# Tuning an antibody against a DUF721 domain

The target is a DUF721 domain-containing protein from a Bacteroidales bacterium: MGEPKSIGELLSKTLYNYKIEKKYALALIKANWEALVGSYIAQNTNSLDLRNKTLYININSAIIRYELSLQTEELVKRINLLFPYKIVHKINV

The starting binder is an antibody Fv: VH: DVQLKQSGPGLVQPSQSLSITCTVSGFLLRLSNIHWVRQSPGKGLEWLGVIRFDGTTRYNAAFISRLTISKDNSKSQVFFKMNSLQANDTGIYYCGRTHLFRFIDYWGQGTSVTVSS VL: DIQMTQTTSSLSASLGDRVTISCRASQDIRSYLNWYQQKPDGTVKLLIYYANELQSGVPSRFSGSGSGTDYSLTISNLEQEDIATYFCQQSFSSSWTFGGGTKLEIK

Structure prediction before any mutation:
């Protein structure tokens, strides 16, 4: 059985895995976007970005932005079903 | 292709239970809400209830005492059970899917239910 | 519950006609109004959501309008396949309700 890595090596591995997990998280959300929100919202979504546990959704349609703003708590719950723990805490539309 | 396929027609004796299975394909049940709506000669279309993506339910107050909706995500199936049927429960029962917006974008084919007197 | 009224239960029109079907809500529903088509064989399709948004795959001869309590569905250039019953439905409240339906026949 090998000795544990140094504290510096362990911290670096932890940060690397966290960075990969965030990048993977956005990619998974994007890949499942239509399944999460339906074709109407998906067709009208310009971009998605995940920063500081907030998902930023860029939509030009005022009607879609308004309806989506009313559903953010449900959408957060749906998105987090893709992951073993809560990745998205807040949605900004 | 999105489909909701319902179990076949039902003949139910008065005071018995109705059971309908809605089997879905072409989408993930675990990310969707499934509603139930019936059409009867006396009252037209009536919303009966919903099972949400997370398994929580909401029922029309007129039916809450005798209606149970459940699901099995691994089988892509939603189960509808209504107890104590009467003649005025005769009609066509539909399942339907929603996502975030508040409309049913796909409907099952309907299940004809007759409650004999 | 919010009452949805379609005063015309049956309507006859000719091919090529422009037909308007009315729907009234008992209170302001803020355009949370959907239109469904039920074919004679019982199949149901979404046509219009949020009062005036056309569902994907629905012909552009269908349009919706209205706000507040008064809404309508218009079918321009009526075709044989439009023989159906049309239902409005409000989704403003958590207790969804439907209009009584308008049966469209081609004479």
């Amino acid at each position: 059985m090998g000795e544990p890595k140094s504290i510096g090596e362990l911290l670096s591995k932890t940060l690397y895995n966290y960075k990969i997990e965030k990048k993977y998280a956005l990619a998974l959300i994007k890949a499942n976007w239509e399944a999460l929100v339906g074709s109407y919202i998906a067709q009208n979504t310009n971009s998605l970005d995940l920063r500081n546990k907030t998902l930023y959704i860029n939509i030009n349609s005022a009607i879609i932005r308004y309806e989506l703003s009313l559903q953010t708590e449900e959408l957060v719950k749906r998105i987090n079903l893709l992951f073993p723990y809560k990745i998205v805490h807040k949605i900004n539309v | 292709d999105v489909q909701l396929k319902q179990s076949g027609p039902g003949l139910v004796q008065p005071s018995q239970s109705l059971s309908i299975t809605c089997t879905v394909s072409g989408f993930l049940l675990r990310l969707s809400n499934i509603h139930w709506v019936r059409q009867s000669p006396g009252k037209g279309l009536e919303w009966l209830g919903v099972i949400r993506f997370d398994g929580t339910t909401r029922y029309n107050a007129a039916f809450i005492s005798r209606l149970t909706i459940s699901k099995d995500n691994s089988k892509s199936q939603v189960f509808f059970k209504m107890n104590s049927l009467q003649a005025n429960d005769t009609g066509i029962y539909y399942c339907g899917r929603t996502h975030l917006f508040r409309f049913i974008d796909y409907w099952g084919q309907g299940t004809s239910v007759t409650v004999s007197s | 519950d919010i009452q949805m009224t379609q005063t015309t239960s049956s309507l006859s029109a000719s091919l090529g006609d422009r037909v308007t079907i009315s729907c009234r809500a008992s209170q302001d529903i803020r355009s949370y109004l959907n239109w469904y088509q039920q074919k004679p064989d019982g199949t149901v399709k979404l046509l219009i959501y949020y009062a005036n948004e056309l569902q994907s795959g629905v012909p552009s001869r269908f349009s919706g309008s209205g706000s507040g309590t008064d809404y309508s569905l218009t079918i321009s250039n009526l075709e044989q396949e439009d023989i159906a019953t049309y239902f409005c439905q409000q989704s403003f409240s958590s207790s969804w309700t439907f209009g009584g339906g308008t049966k469209l026949e081609i004479k």

The site is mostly helical, spanning A35 to Q43 and I63 to L81. Binder residues carry H: (heavy) or L: (light), target residues have no prefix, and numbering is sequential along each chain. Nothing here is measured: all structures and binding effects are model predictions. Each step changes the template, meaning the best design so far.

## Step 1: H:F53G, H:R102L, L:Y32A and L:Y50L

Do these changes strengthen the predicted hold on the target?

Result: No, predicted binding gets much weaker, and the template stays.

In the template, H:F53 in CDR-H2 lies against E74, K77, R78 and L81, while L:Y32 in CDR-L1 hydrogen-bonds to E67. H:R102 only grazes Q71, and L:Y50 grazes Y66. The variant cannot be placed reliably. Removing the rings at H:53 and L:32 may matter, but no change is isolated.

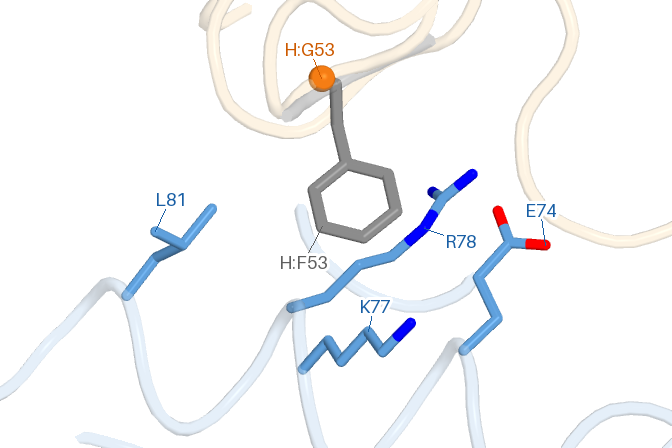
H:F53G, laid onto the earlier pose near E74, K77, R78 and L81, with the old side chain gray, the new one orange and target residues blue. In every panel, a dashed line is a polar contact in that particular model; the text follows the consensus of the predictions, so the two can differ.

## Step 2: H:H99I

Will H:H99I let the modelled binder engage more strongly?

Result: Yes, more strongly in the prediction, and it enters the template.

This CDR-H3 histidine touches A35, V37 and G38 and hydrogen-bonds to the A35 backbone. Isoleucine gives up A35 but keeps V37, G38 and a backbone hydrogen bond to R78. A nonpolar side chain probably suits this nonpolar patch well enough to outweigh the lost bond.

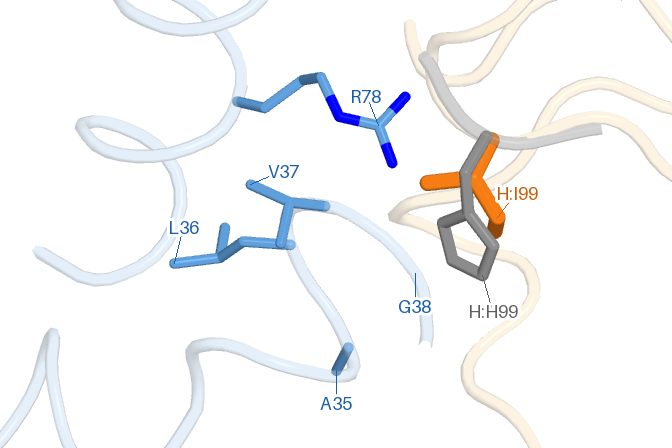
H:H99I beside A35, V37, G38 and R78.

## Step 3: H:L31D

Is the H:L31D variant predicted to bind worse than the template?

Result: Yes, far worse, so it is dropped.

H:L31 in CDR-H1 rests on L36 and L81, with its backbone hydrogen-bonded to R78. With aspartate, no dependable binding mode emerges. Burying a charge between leucines is likely costly, even near an arginine.

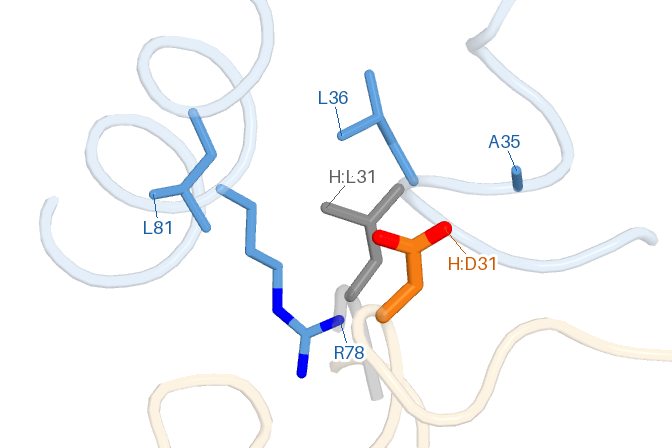
H:L31D near L36, R78 and L81.

## Step 4: H:R102K

Is H:R102K expected to bind better, worse or the same?

Result: Better, and it is carried forward.

The CDR-H3 arginine brushes L70 and Q71, and lysine, also positive, brushes only Q71. Nearby, H:F101 gains contact with L68 while H:L100 loses R78. The loop may settle differently, but these contacts do not clearly explain the gain.

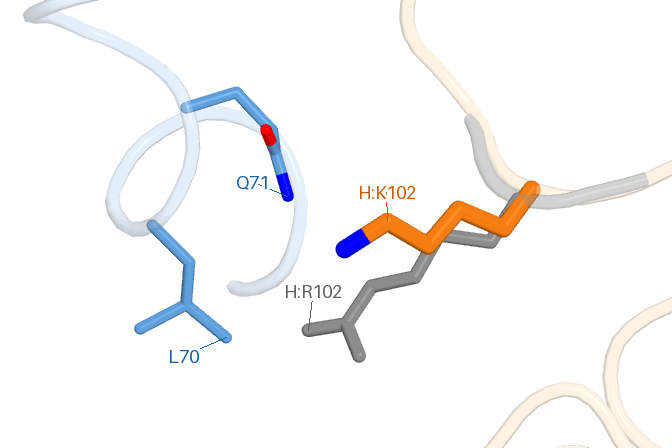
H:R102K beside L70 and Q71.

## Step 5: H:F53L and H:F101Y

Does this variant hold the target more tightly in the model?

Result: Seemingly not; its predicted grip loosens greatly, and neither change is kept.

Leucine offers less surface than the H:F53 ring to the stretch from E74 to L81. Tyrosine adds a hydroxyl where H:F101 meets I41, I64, E67 and L68, a mostly nonpolar setting. Either could contribute, and the variant's placement is too uncertain to say more.

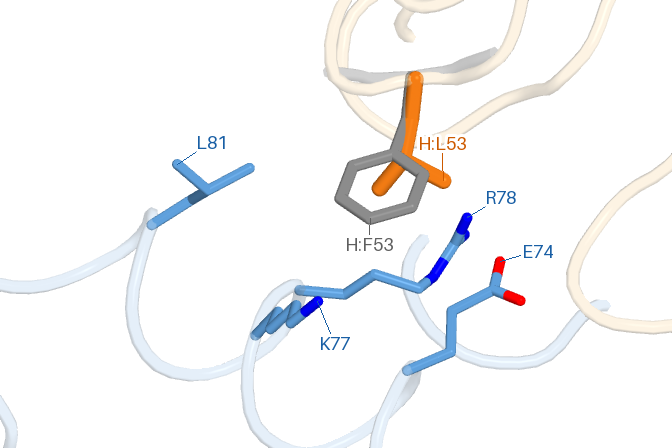
H:F53L, laid onto the earlier pose near E74, K77, R78 and L81.

## Step 6: H:R30I, H:N33Q, H:F101G and L:Y49T

Would these changes hurt the predicted grip?

Result: Yes, predicted binding weakens sharply, so all are discarded.

Glycine at H:101 makes no lasting contact where the ring reached I41, I64, E67 and L68. Framework residue L:Y49 leans on Y40, which threonine only skims. H:30 and H:33 stay marginal. H:L100 trades contact with E74 for a backbone hydrogen bond to Q71, and L:Y50 gains Y40. Lost nonpolar surface is a plausible cause, though no single change can be blamed.

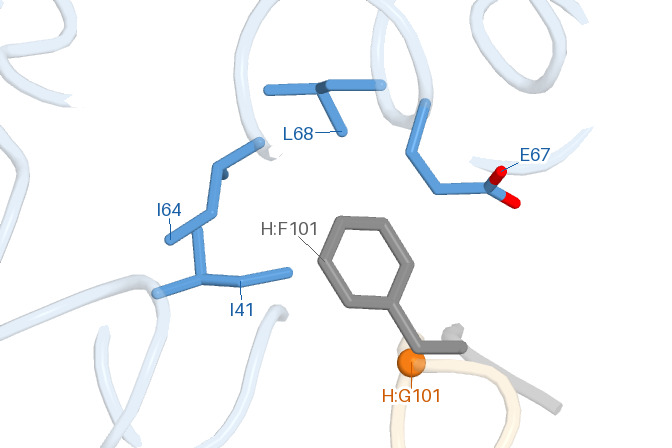
H:F101G near I41, I64, E67 and L68.

## Step 7: H:L31S and L:Y50R

Does this pair strengthen the modelled hold?

Result: No, predicted binding gets far weaker, and the template stands.

H:L31 now covers A35, L36 and L81, while L:Y50 in CDR-L2 touches I63 and hydrogen-bonds to E67. Arginine could in principle pair with E67, yet the variant finds no convincing position. Serine may fail to cover the leucine patch, although its effect is not separated from arginine's.

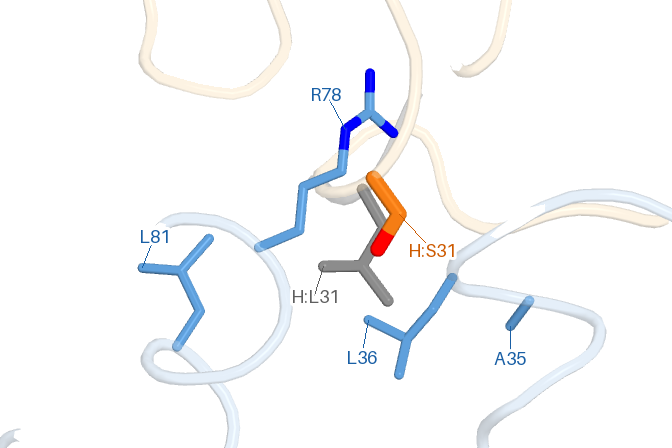
H:L31S near A35, L36, R78 and L81.

## Step 8: H:L31P, H:F53L, H:I99V and L:Y50G

Will these changes let the modelled binder engage more strongly?

Result: No, far less strongly in the prediction, and none is retained.

Side chains shrink against L36 and L81 (H:31), E74 to L81 (H:53), V37 and G38 (H:99), and I63 and E67 (L:50). Proline also restricts a backbone that hydrogen-bonds to R78. With no trustworthy complex, these possible costs cannot be separated.

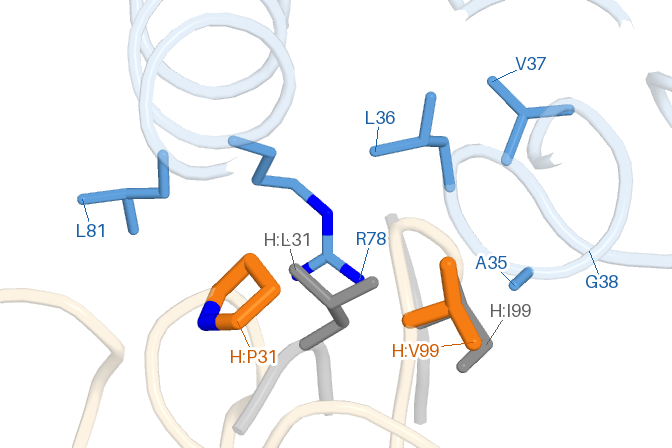
H:I99V and H:L31P near L36, V37, G38, R78 and L81.

## Step 9: H:F53G

Is H:F53G alone predicted to bind worse than the template?

Result: Yes, far worse, so phenylalanine stays.

Removing this ring is enough to leave the binder without a reliable placement. Although E74, K77 and R78 are charged, their carbon stems, together with L81, probably form a shelf for a broad nonpolar group.

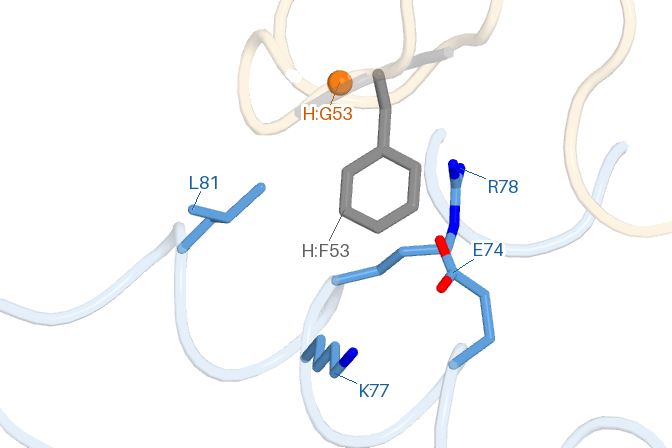
H:F53G near E74, K77, R78 and L81.

## Step 10: L:Y50F and L:Q55R

Is this pair expected to bind better, worse or the same?

Result: Better, and both changes join the template.

In CDR-L2, L:F50 still touches E67 but loses tyrosine's hydrogen bond and its contact with I63. L:Q55 touches and hydrogen-bonds to Y40, whereas arginine makes no persistent contact. These losses do not explain the improvement, and neither change can claim it alone.

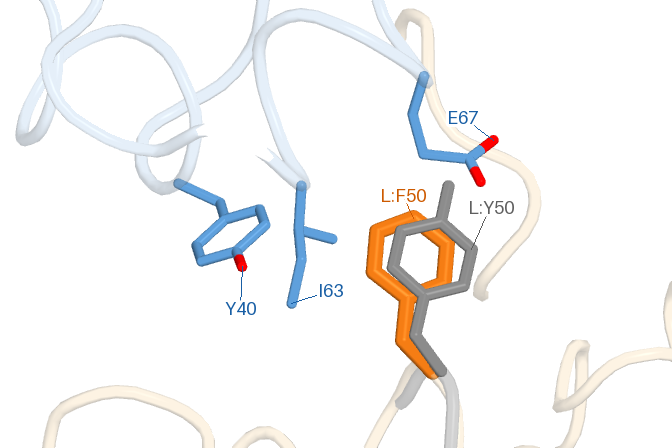
L:Y50F near Y40, I63 and E67.

## Step 11: H:F101L

Does H:F101L hold the target more tightly in the model?

Result: Seemingly not; its predicted grip stays similar, so the template is unchanged.

Phenylalanine reaches Y40, I41, I64, E67 and L68, while leucine keeps only Y40 and I41. Nonpolar cover there may be what matters most, with the ring itself optional.

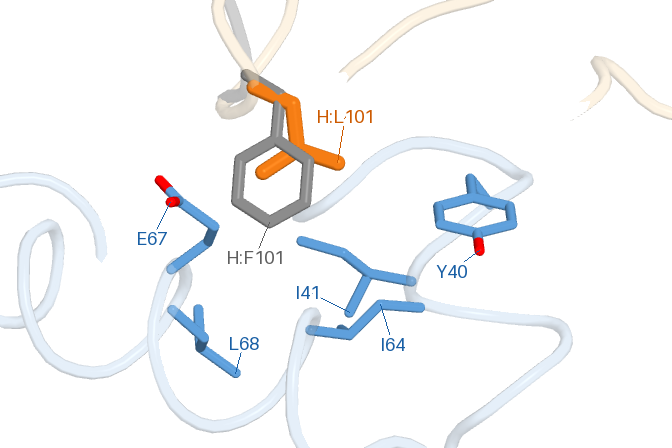
H:F101L near Y40, I41, I64, E67 and L68.

## Step 12: H:I99D

Would H:I99D hurt the predicted grip?

Result: Yes, it is expected to weaken binding greatly, and isoleucine stays.

Aspartate only skims V37, G38 and I41, and the backbone hydrogen bond to R78 disappears. H:F101 also loses L68. New hydrogen bonds from H:N33 to E74 and L:Y49 to Y40 do not compensate. This patch appears to favor nonpolar contact over a negative charge.

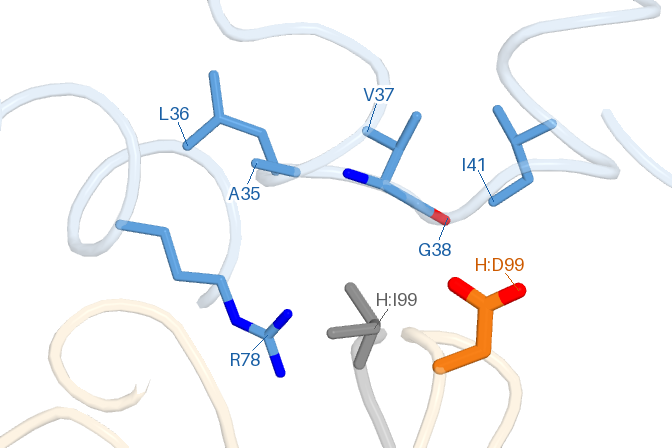
H:I99D near V37, G38, I41 and R78.

## Step 13: H:F101L, L:Y49I, L:F50Y and L:E53Q

Do these changes strengthen the predicted hold?

Result: Yes, predicted binding strengthens, and all are adopted.

H:L101 touches Y40, I41 and E67, giving up I64 and L68. L:I49 keeps contact with Y40, and the restored L:Y50 spreads from E67 to Y40 and I63. L:Q53 loses glutamate's hydrogen bond to Y40 and just brushes Y40 and I63. Since H:F101L alone was roughly neutral, the light-chain changes probably contribute, perhaps through better packing around Y40.

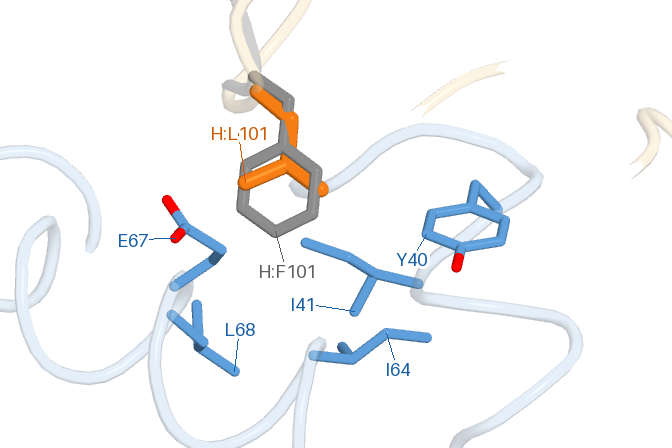
H:F101L beside Y40, I41, I64, E67 and L68.

## Step 14: H:F53Q

Will H:F53Q let the modelled binder engage more strongly?

Result: No, less strongly in the prediction, so it is set aside.

Glutamine hydrogen-bonds to E74 but loses the ring's packing from E74 to L81. H:L100 also loses E74. A polar bond seems a poor substitute for covering that shelf.

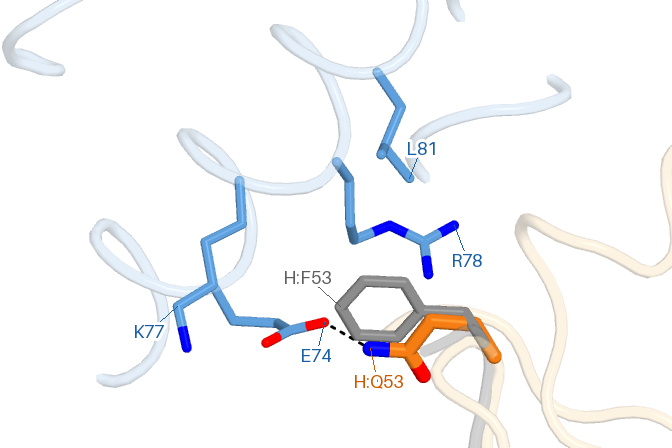
H:F53Q near E74, K77, R78 and L81.

## Step 15: H:I99L and H:L100W

Is this pair predicted to bind worse than the template?

Result: Yes, far worse, and the template is retained.

H:L99 keeps V37 and the backbone bond to R78 but loses G38. H:L100 sits against V37, Q71, E74 and L75, and tryptophan adds I41, L68 and R78. Meanwhile, H:F103 loses Y40. The bulky ring may displace the loop despite its wider reach, though neither change is tested alone.

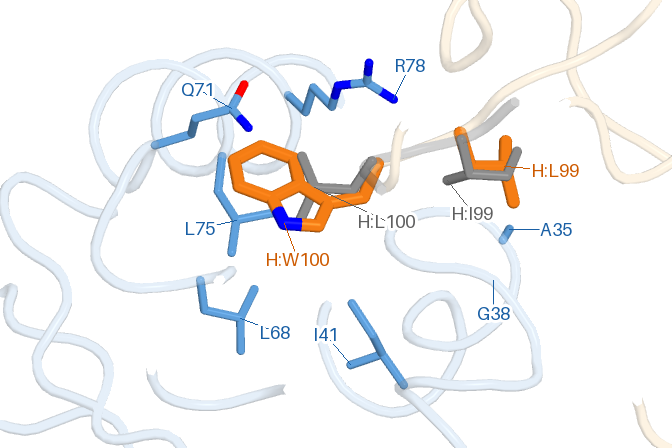
H:L100W and H:I99L near G38, I41, L68, Q71, L75 and R78.

## What this target wants

The best design comes from step 13: VH: DVQLKQSGPGLVQPSQSLSITCTVSGFLLRLSNIHWVRQSPGKGLEWLGVIRFDGTTRYNAAFISRLTISKDNSKSQVFFKMNSLQANDTGIYYCGRTILLKFIDYWGQGTSVTVSS VL: DIQMTQTTSSLSASLGDRVTISCRASQDIRSYLNWYQQKPDGTVKLLIIYANQLRSGVPSRFSGSGSGTDYSLTISNLEQEDIATYFCQQSFSSSWTFGGGTKLEIK

It carries H:H99I, H:F101L, H:R102K, L:Y49I, L:E53Q and L:Q55R. It is predicted to bind far better than the start, with a confidently modelled interface.

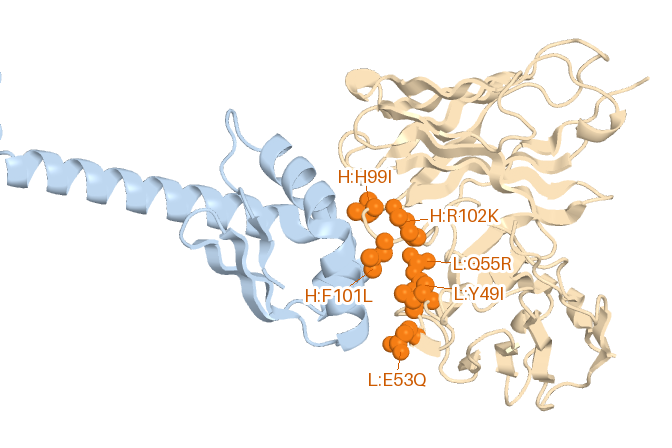
The whole final complex, with the target pale blue, the binder pale orange and side chains that differ from the start as orange spheres.

The predictions favor well-fitted nonpolar side chains on the heavy chain: leucine at H:31 against L36 and L81, phenylalanine at H:53 across E74, K77, R78 and L81, and isoleucine at H:99 over V37 and G38. The backbones of H:31 and H:99 hydrogen-bond to R78. H:L100 sits between V37 and L75, and H:101 accepts leucine or phenylalanine against Y40 and I41. At the edge, H:102 does better with lysine than arginine.

In the favored design, H:F103, L:I49 and L:Y50 surround Y40, while L:Y32 hydrogen-bonds to E67.

The predictions argue against aspartate at H:31 or H:99, and glycine or glutamine at H:53. Glycine or tyrosine at H:101 and tryptophan at H:100 are suspect, but appear only alongside other changes. Extra contacts or hydrogen bonds do not by themselves ensure better predicted binding.